# Designing a minibinder against ribonuclease VapC

The chemical problem at this site on ribonuclease VapC, from the Terrabacteria group, is that greasy side chains sit among carboxylates and arginines. A binder has to cover the nonpolar surface without stranding those charges away from water or a partner. The structures and binding effects here, however plausible, are computed rather than measured.

Target sequence: MTVYYADTSAVVSAFVADEPQHSELRELLFGGDHRVLTSELTRIEWANVMTAAERTGRIPDACEFLDEFDALGRDAALGLIPFRPARVFRPAQRLVAENHPLRTLGALHLAVAMHETADLTGGEPITLVTRDERQADAAKANGLLVY

Starting binder, 94 residues: MEKYLVIAELADGEEARELQEGFAEKYGAVAMFLIRNRVRGTLRALIYEAEGRAAKARKESYSSALERWEAFARELREKYTVVSLELREVRESR

In silico complex, binder last:
């Protein structure tokens, strides 16, 4: 039983066929009997990635891809953790201060992974999946498993 | 230019690699967005043509983009167990 927290980079790679590491991350996150979590922050970052992809002609219509993200959350194929600023902002502030060069969005993902998942995992360790080296380094420094 | 999107839900996602590889050669660089739904036990595929990845030979075999995408949709239904399939024209600008 493995519970993954996937940041936006991992989610995009797992679902978009021409992304780097697509086959590996699709198999890792969705090829087995695993639970995959992410944050409602990912919803916003997904929108940014998809609209940029439309502008450059990588996809034909960003709106359809936003609708598919909603469907994944609604169907519980991807566990969307509600974003609760009151619970994560101070931990994220400490993460930024202590884990240079981790930036705001990476710190928020990490704070959610560390502090908003315990009820969902029953206290079992969560494994962070990311393609962002800065987020990966910070996660290791704070005791998370990293893929 | 007119763009097309095939939205398909297929039974069993075990053939996702063959879907991508099998159609890439025949249709050129047809890009895919593959979404596995573990709850439904299906593979949802958003299949489209990215700029600069269209197959020249395949395009030249058809009198229109619509005709080409209709042929693609028929072949998809022949090769896979299709739960649902929609061929949609996507406007070029908002």
């Amino acid at each position: 039983m493995t519970v993954y927290y996937a940041d936006t980079s991992a989610v995009v790679s797992a679902f978009v066929a021409d992304e780097p590491q697509h086959s590996e991350l699709r198999e890792l996150l969705f090829g087995g009997d695993h639970r995959v979590l992410t944050s409602e922050l990912t919803r916003i970052e997904w929108a940014n990635v998809m609209t940029a992809a439309e502008r450059t002609g990588r996809i034909p219509d960003a709106c359809e891809f936003l609708d598919e993200f909603d469907a994944l959350g609604r169907d519980a194929a991807l566990g969307l953790i509600p974003f609760r600023p009151a619970r994560v902002f101070r931990p994220a502030q400490r993460l930024v201060a202590e884990n240079h060069p981790l930036r705001t969005l990476g710190a928020l993902h990490l704070a959610v992974a560390m502090h908003e998942t315990a009820d969902l995992t029953g206290g079992e360790p969560i494994t962070l999946v990311t393609r962002d080296e800065r987020q990966a380094d910070a996660a290791k420094a704070n005791g998370l498993l990293v893929y | 230019m007119e763009k097309y999107l095939v939205i398909a839900e297929l039974a069993d996602g075990e053939e996702a690699r063959e879907l991508q590889e099998g159609f890439a050669e025949k249709y050129g660089a047809v890009a895919m967005f593959l979404i596995r739904n573990r709850v439904r036990g299906t593979l949802r595929a958003l299949i489209y043509e990215a700029e600069g990845r269209a197959a020249k030979a395949r395009k030249e075999s058809y009198s229109s983009a619509l005709e080409r995408w209709e042929a693609f949709a028929r072949e998809l239904r022949e090769k896979y167990t299709v739960v649902s399939l929609e061929l949609r024209e996507v406007r070029e600008s908002r």

Every swap is in the binder. Each candidate is built from and compared with the baseline, meaning the best design so far.

## The sheet face and its surroundings

Our model suggests that methionine 32 to glutamine, in strand 2, hardly affects recognition of the target. Methionine only grazes target Val16 and Ala17, whereas glutamine rests against Val16 and Phe65 and hydrogen-bonds to the Ala17 backbone. Contacts with target Pro60 and Gly57 disappear elsewhere, perhaps cancelling the gain. Methionine stays.

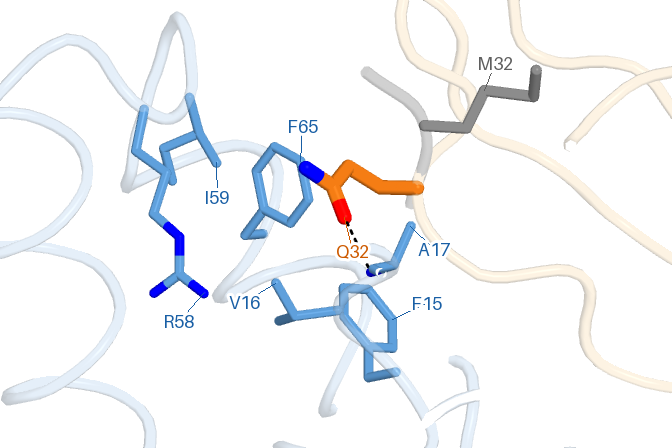
Methionine 32 to glutamine, with the old side chain gray, the new one orange, and target residues including Val16, Ala17 and Phe65 blue. Each close-up shows one of several predicted models, with close polar atoms joined by dashes; the text goes by what most predictions agree on, which may be fewer bonds.

As a result of tyrosine 48 to phenylalanine, in strand 4, predicted affinity drops. Tyrosine lies against target Ile59, Pro60 and Phe65, while the variant cannot be placed reliably. Only the hydroxyl is removed, which suggests that it matters.

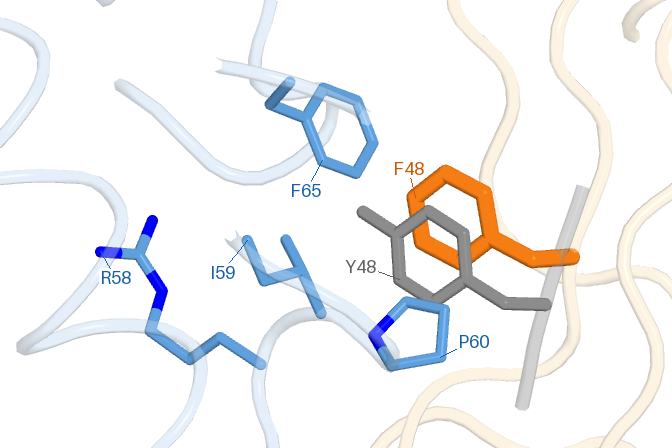
Tyrosine 48 to phenylalanine, beside target Arg58, Ile59, Pro60 and Phe65.

Next to the baseline, the arginine 36 to histidine candidate is predicted to bind about equally well. Both strand 3 side chains merely brush the target near Phe30, so little seems at stake. Binder Phe33 picks up target Glu68, but the swap is not kept.

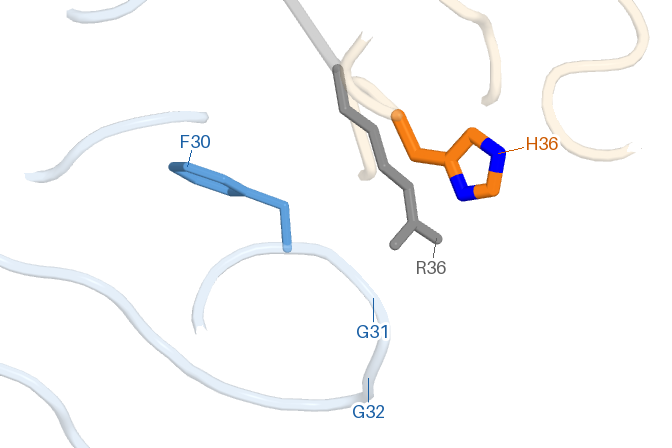
Arginine 36 to histidine, near target Phe30, Gly31 and Gly32.

The computed effect of combining arginine 36 to isoleucine, arginine 38 to threonine and tyrosine 48 to isoleucine is much weaker binding. No dependable complex emerges. The binder gives up both the Tyr48 ring and the loop charge that pairs Arg38 with target Asp33, so blame cannot be assigned.

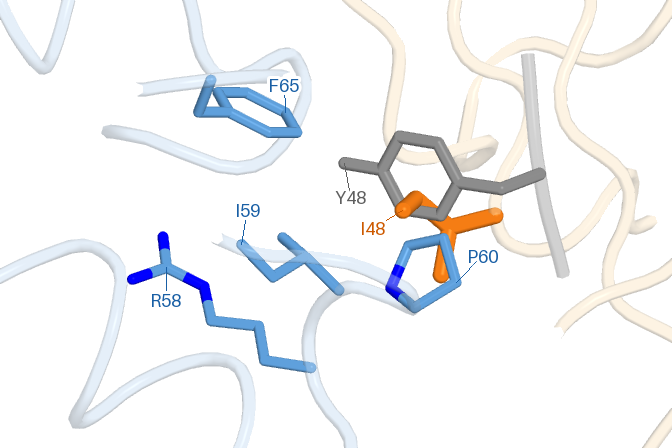
Tyrosine 48 to isoleucine, beside target Ile59, Pro60 and Phe65.

Our model suggests that isoleucine 7 to threonine, glutamine 20 to glutamate and arginine 44 to proline together greatly hinder recognition. The first two, in strand 1 and helix 1, start with marginal contacts, while binder Arg44 forms a salt bridge with target Glu68. Proline removes that charge and could disrupt strand 4, but the pose is uncertain and no swap is isolated.

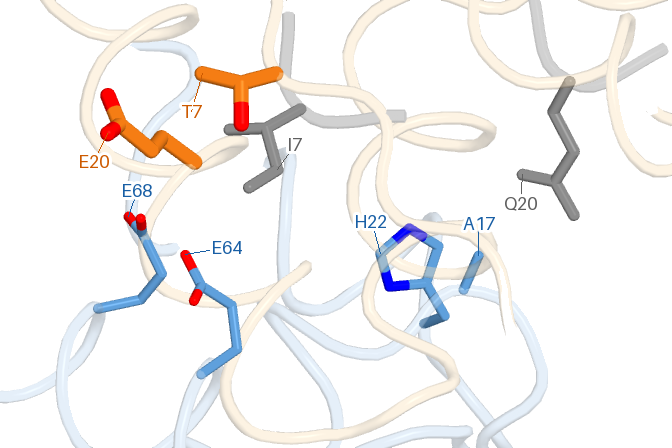
Glutamine 20 to glutamate and isoleucine 7 to threonine, laid onto the baseline pose near target Ala17, His22, Glu64 and Glu68.

With arginine 36 to methionine, leucine 43 to lysine and leucine 46 to glutamine, much predicted affinity is lost. On strand 4, binder Leu43 only skims target Arg26, but Leu46 presses against target Phe65 and Glu68. A polar amide may suit that spot poorly, though there is no trustworthy pose to check and the other swaps may contribute.

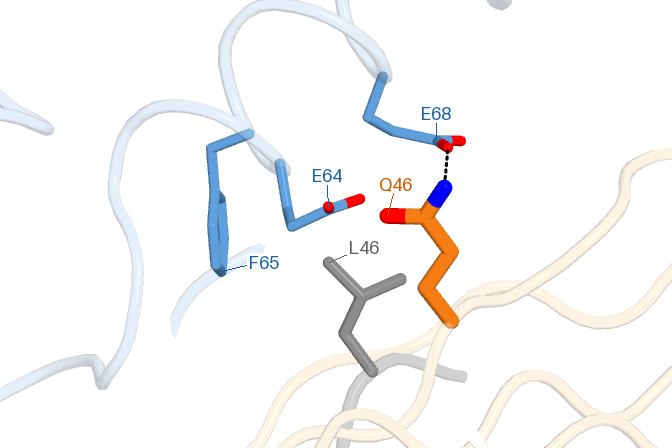
Leucine 46 to glutamine, facing target Glu64, Phe65 and Glu68.

Compared with the baseline, the candidate carrying glycine 13 to aspartate, phenylalanine 33 to tyrosine and tyrosine 48 to isoleucine is expected to bind far worse. Binder Gly13, in helix 1, has no lasting contact, and loop residue Phe33 just reaches target Phe15. Losing Tyr48 is again a suspect, although this combination gives no reliable structure.

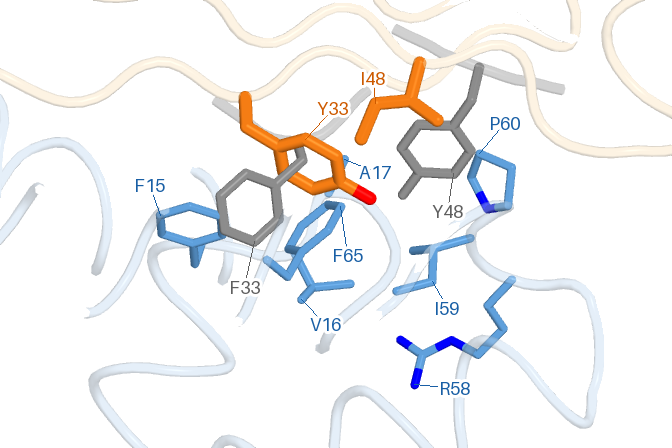
Phenylalanine 33 to tyrosine and tyrosine 48 to isoleucine, near target Phe15, Ile59, Pro60 and Phe65.

## Strand 3 and its flanking loops

The predicted effect of leucine 5 to isoleucine, isoleucine 35 to tyrosine and arginine 88 to lysine is much stronger binding. On strand 3, Ile35 scarcely reaches the target, whereas tyrosine nestles against target Phe15, Phe30, Leu72, Asp75 and Ala77 and hydrogen-bonds to Asp75. A ring with a polar tip suits a greasy patch with an acidic rim.

Binder positions 5 and 88, on strands 1 and 5, respectively keep their packing and salt bridge with target Glu64. Tyrosine therefore looks like the main contributor, but it is not introduced alone. All three swaps enter the baseline.

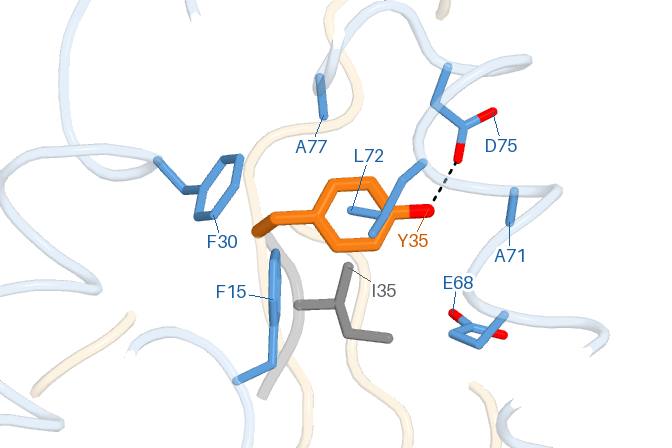
Isoleucine 35 to tyrosine, among target Phe15, Phe30, Leu72, Asp75 and Ala77.

Our model suggests that phenylalanine 33 to aspartate severely hinders recognition. In the new baseline, this loop ring sits against target Phe15, Trp46, Phe65, Glu68 and Leu72, and aspartate retains only Phe15. Putting a carboxylate in such nonpolar surroundings, near another acid, is probably costly.

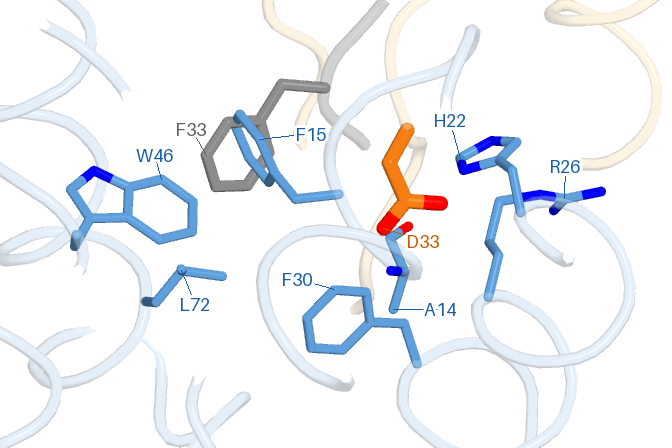
Phenylalanine 33 to aspartate, near target Phe15, Phe30, Trp46 and Leu72.

As a result of asparagine 37 to threonine, in strand 3, computed affinity falls. Threonine still touches target Asp75 but loses asparagine's hydrogen bond to it, perhaps for lack of reach. A new salt bridge from binder Arg40 to the same aspartate apparently fails to compensate.

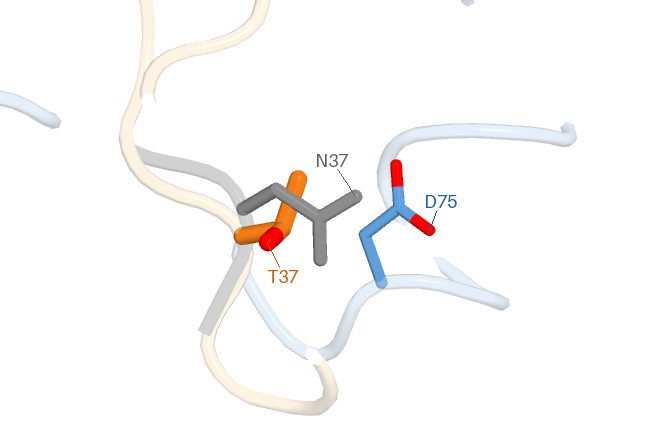
Asparagine 37 to threonine, beside target Asp75.

Next to the baseline, the valine 39 to alanine candidate is modelled to bind worse. Both loop residues touch target Asp75 and share a backbone hydrogen bond with it, so the contacts do not explain the drop.

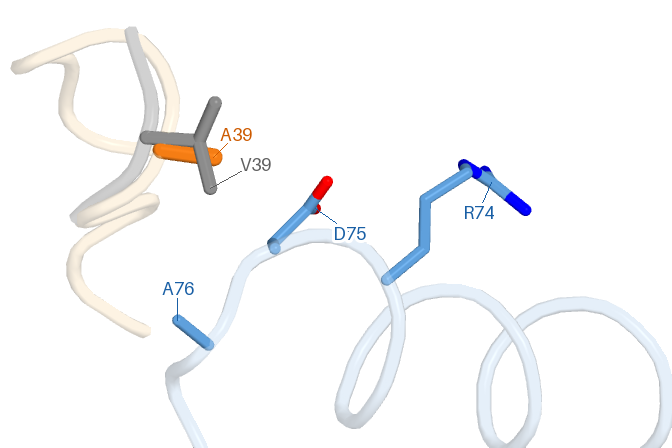
Valine 39 to alanine, near target Arg74, Asp75 and Ala76.

## Around the target's phenylalanines

The expected effect of leucine 43 to tyrosine, in strand 4, is stronger binding. Neither side chain holds a steady target contact, so any benefit is probably indirect. Binder Phe33 shifts from target Phe65 toward Ala14, Arg26 and Phe30, while binder Tyr35 lets go of target Phe15. The swap joins the baseline.

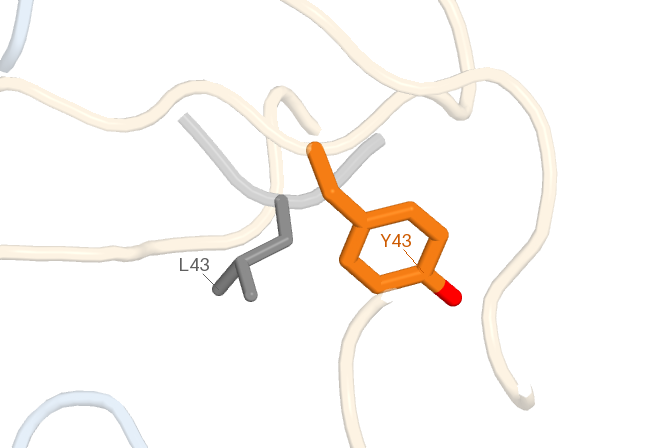
Leucine 43 to tyrosine, with no target residue close enough to draw.

Our model suggests that leucine 46 to tyrosine strongly hinders recognition. Tyrosine keeps leucine's contacts with target Phe65 and Glu68 but loses Phe15, and binder Phe33 moves back toward target Trp46 and Phe65. The larger, more polar side chain may fit this space poorly.

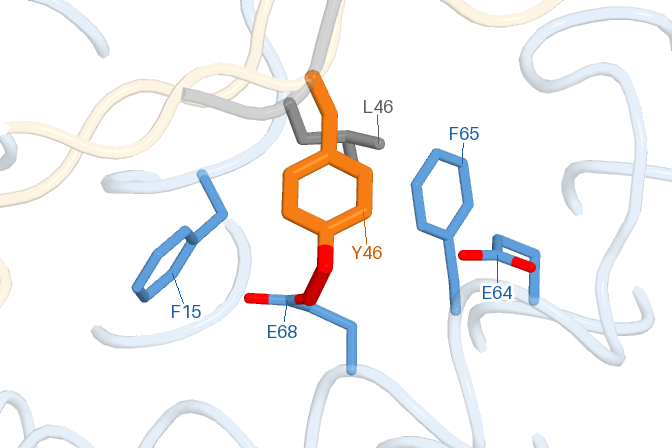
Leucine 46 to tyrosine, facing target Phe15, Glu64, Phe65 and Glu68.

As a result of isoleucine 7 to alanine, phenylalanine 33 to isoleucine and glutamate 49 to aspartate, predicted affinity declines. Position 7 loses target Glu64, and position 49, on strand 4, loses a faint touch on target Pro60. Binder Ile33 reaches target Phe15 and Phe65 but gives up Ala14, Arg26, Phe30 and Leu72. Any of these shorter side chains could be responsible.

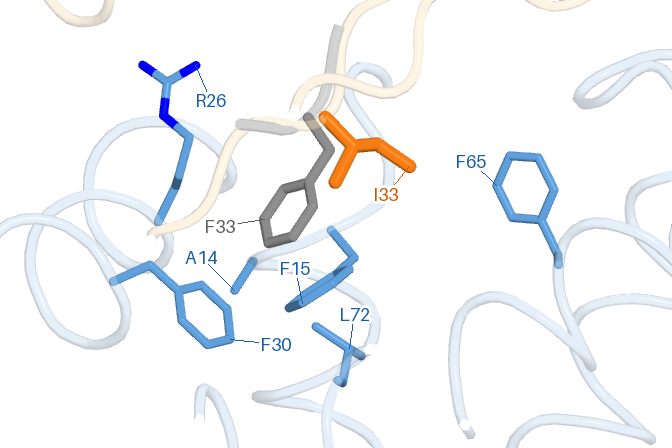
Phenylalanine 33 to isoleucine, among target Ala14, Phe15, Arg26, Phe30, Phe65 and Leu72.

Against the baseline, the arginine 36 to asparagine candidate is predicted to bind worse. Both residues make only glancing contacts, which explain little. The cause may lie elsewhere, since binder Phe33 loses target Ala14 and Arg26, and binder Leu46 loses target Phe15.

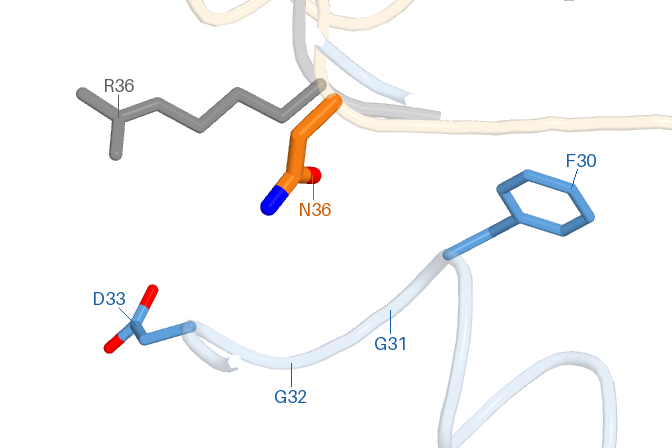
Arginine 36 to asparagine, near target Phe30, Gly31, Gly32 and Asp33.

The modelled effect of phenylalanine 33 to glycine is stronger binding. The ring's packing vanishes, but the loop now forms a backbone-to-backbone hydrogen bond with target Phe15. In helix 1, binder Arg17 gains a salt bridge with target Glu27, and binder Gln20 a hydrogen bond with target His22. Glycine may let the binder settle closer, without the charge that aspartate brings. This swap is carried forward.

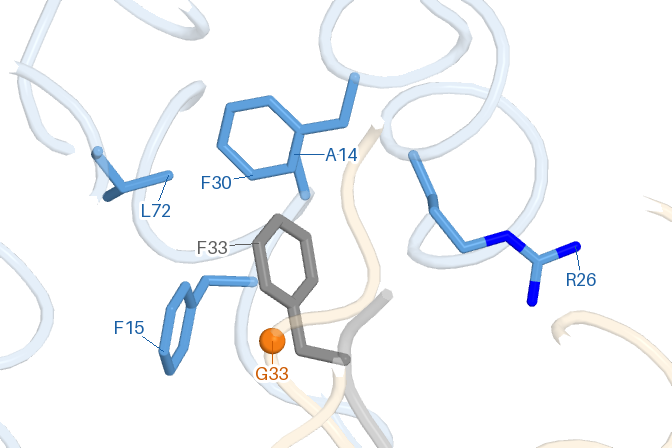
Phenylalanine 33 to glycine, beside target Ala14, Phe15, Arg26, Phe30 and Leu72.

Our model suggests that tyrosine 35 to proline greatly hinders recognition. Proline still meets target Phe30 and Leu72 but loses Ala77 and Asp75, hydrogen bond included. Lacking a backbone NH, it may also distort strand 3. Tyrosine stays.

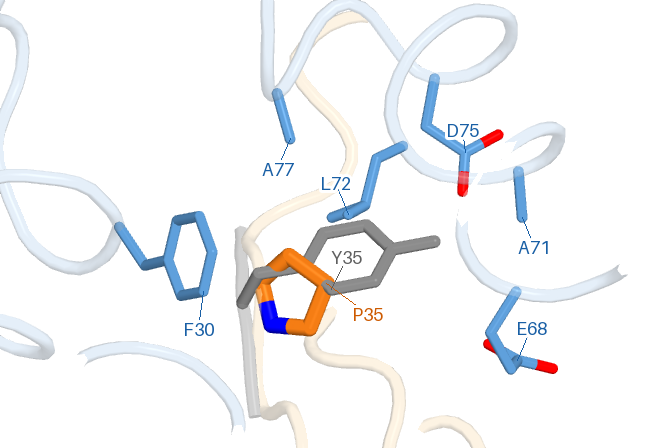
Tyrosine 35 to proline, near target Phe30, Leu72, Asp75 and Ala77.

## The whole interface

The best design combines leucine 5 to isoleucine, phenylalanine 33 to glycine, isoleucine 35 to tyrosine, leucine 43 to tyrosine and arginine 88 to lysine. It is predicted to bind far better than the start, with a confidently modelled interface.

Final sequence: MEKYIVIAELADGEEARELQEGFAEKYGAVAMGLYRNRVRGTYRALIYEAEGRAAKARKESYSSALERWEAFARELREKYTVVSLELKEVRESR

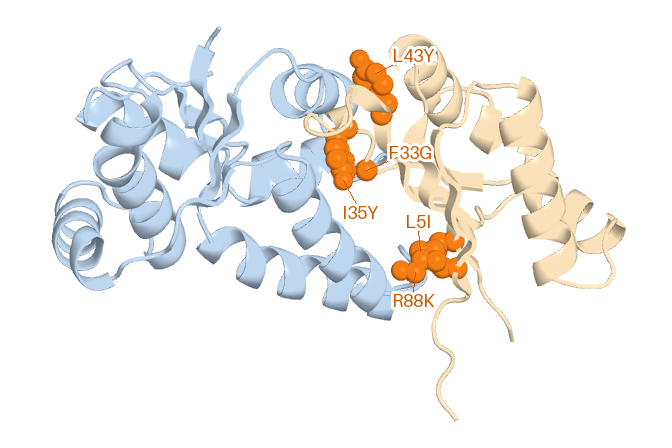
The final complex, with the target pale blue, the binder pale orange, and side chains that differ from the start as orange spheres.

The predictions favor nonpolar packing edged with well-placed hydrogen bonds. Binder Tyr35 covers target Phe30 and Leu72 while bonding to Asp75, which binder Asn37 and Val39 also engage. Around target Phe65, they favor a compact leucine at binder position 46 and tyrosine at 48, which in the final model hydrogen-bonds to the backbone of target Arg58. Basic side chains at binder positions 44 and 88 pair with target Glu68 and Glu64, respectively.

Elsewhere in the binder, the models prefer glycine at 33 and, for less clear reasons, tyrosine at 43. They disfavor an acid at 33, proline at 35, asparagine at 36, a bulky ring at 46, and removing the hydroxyl at 48.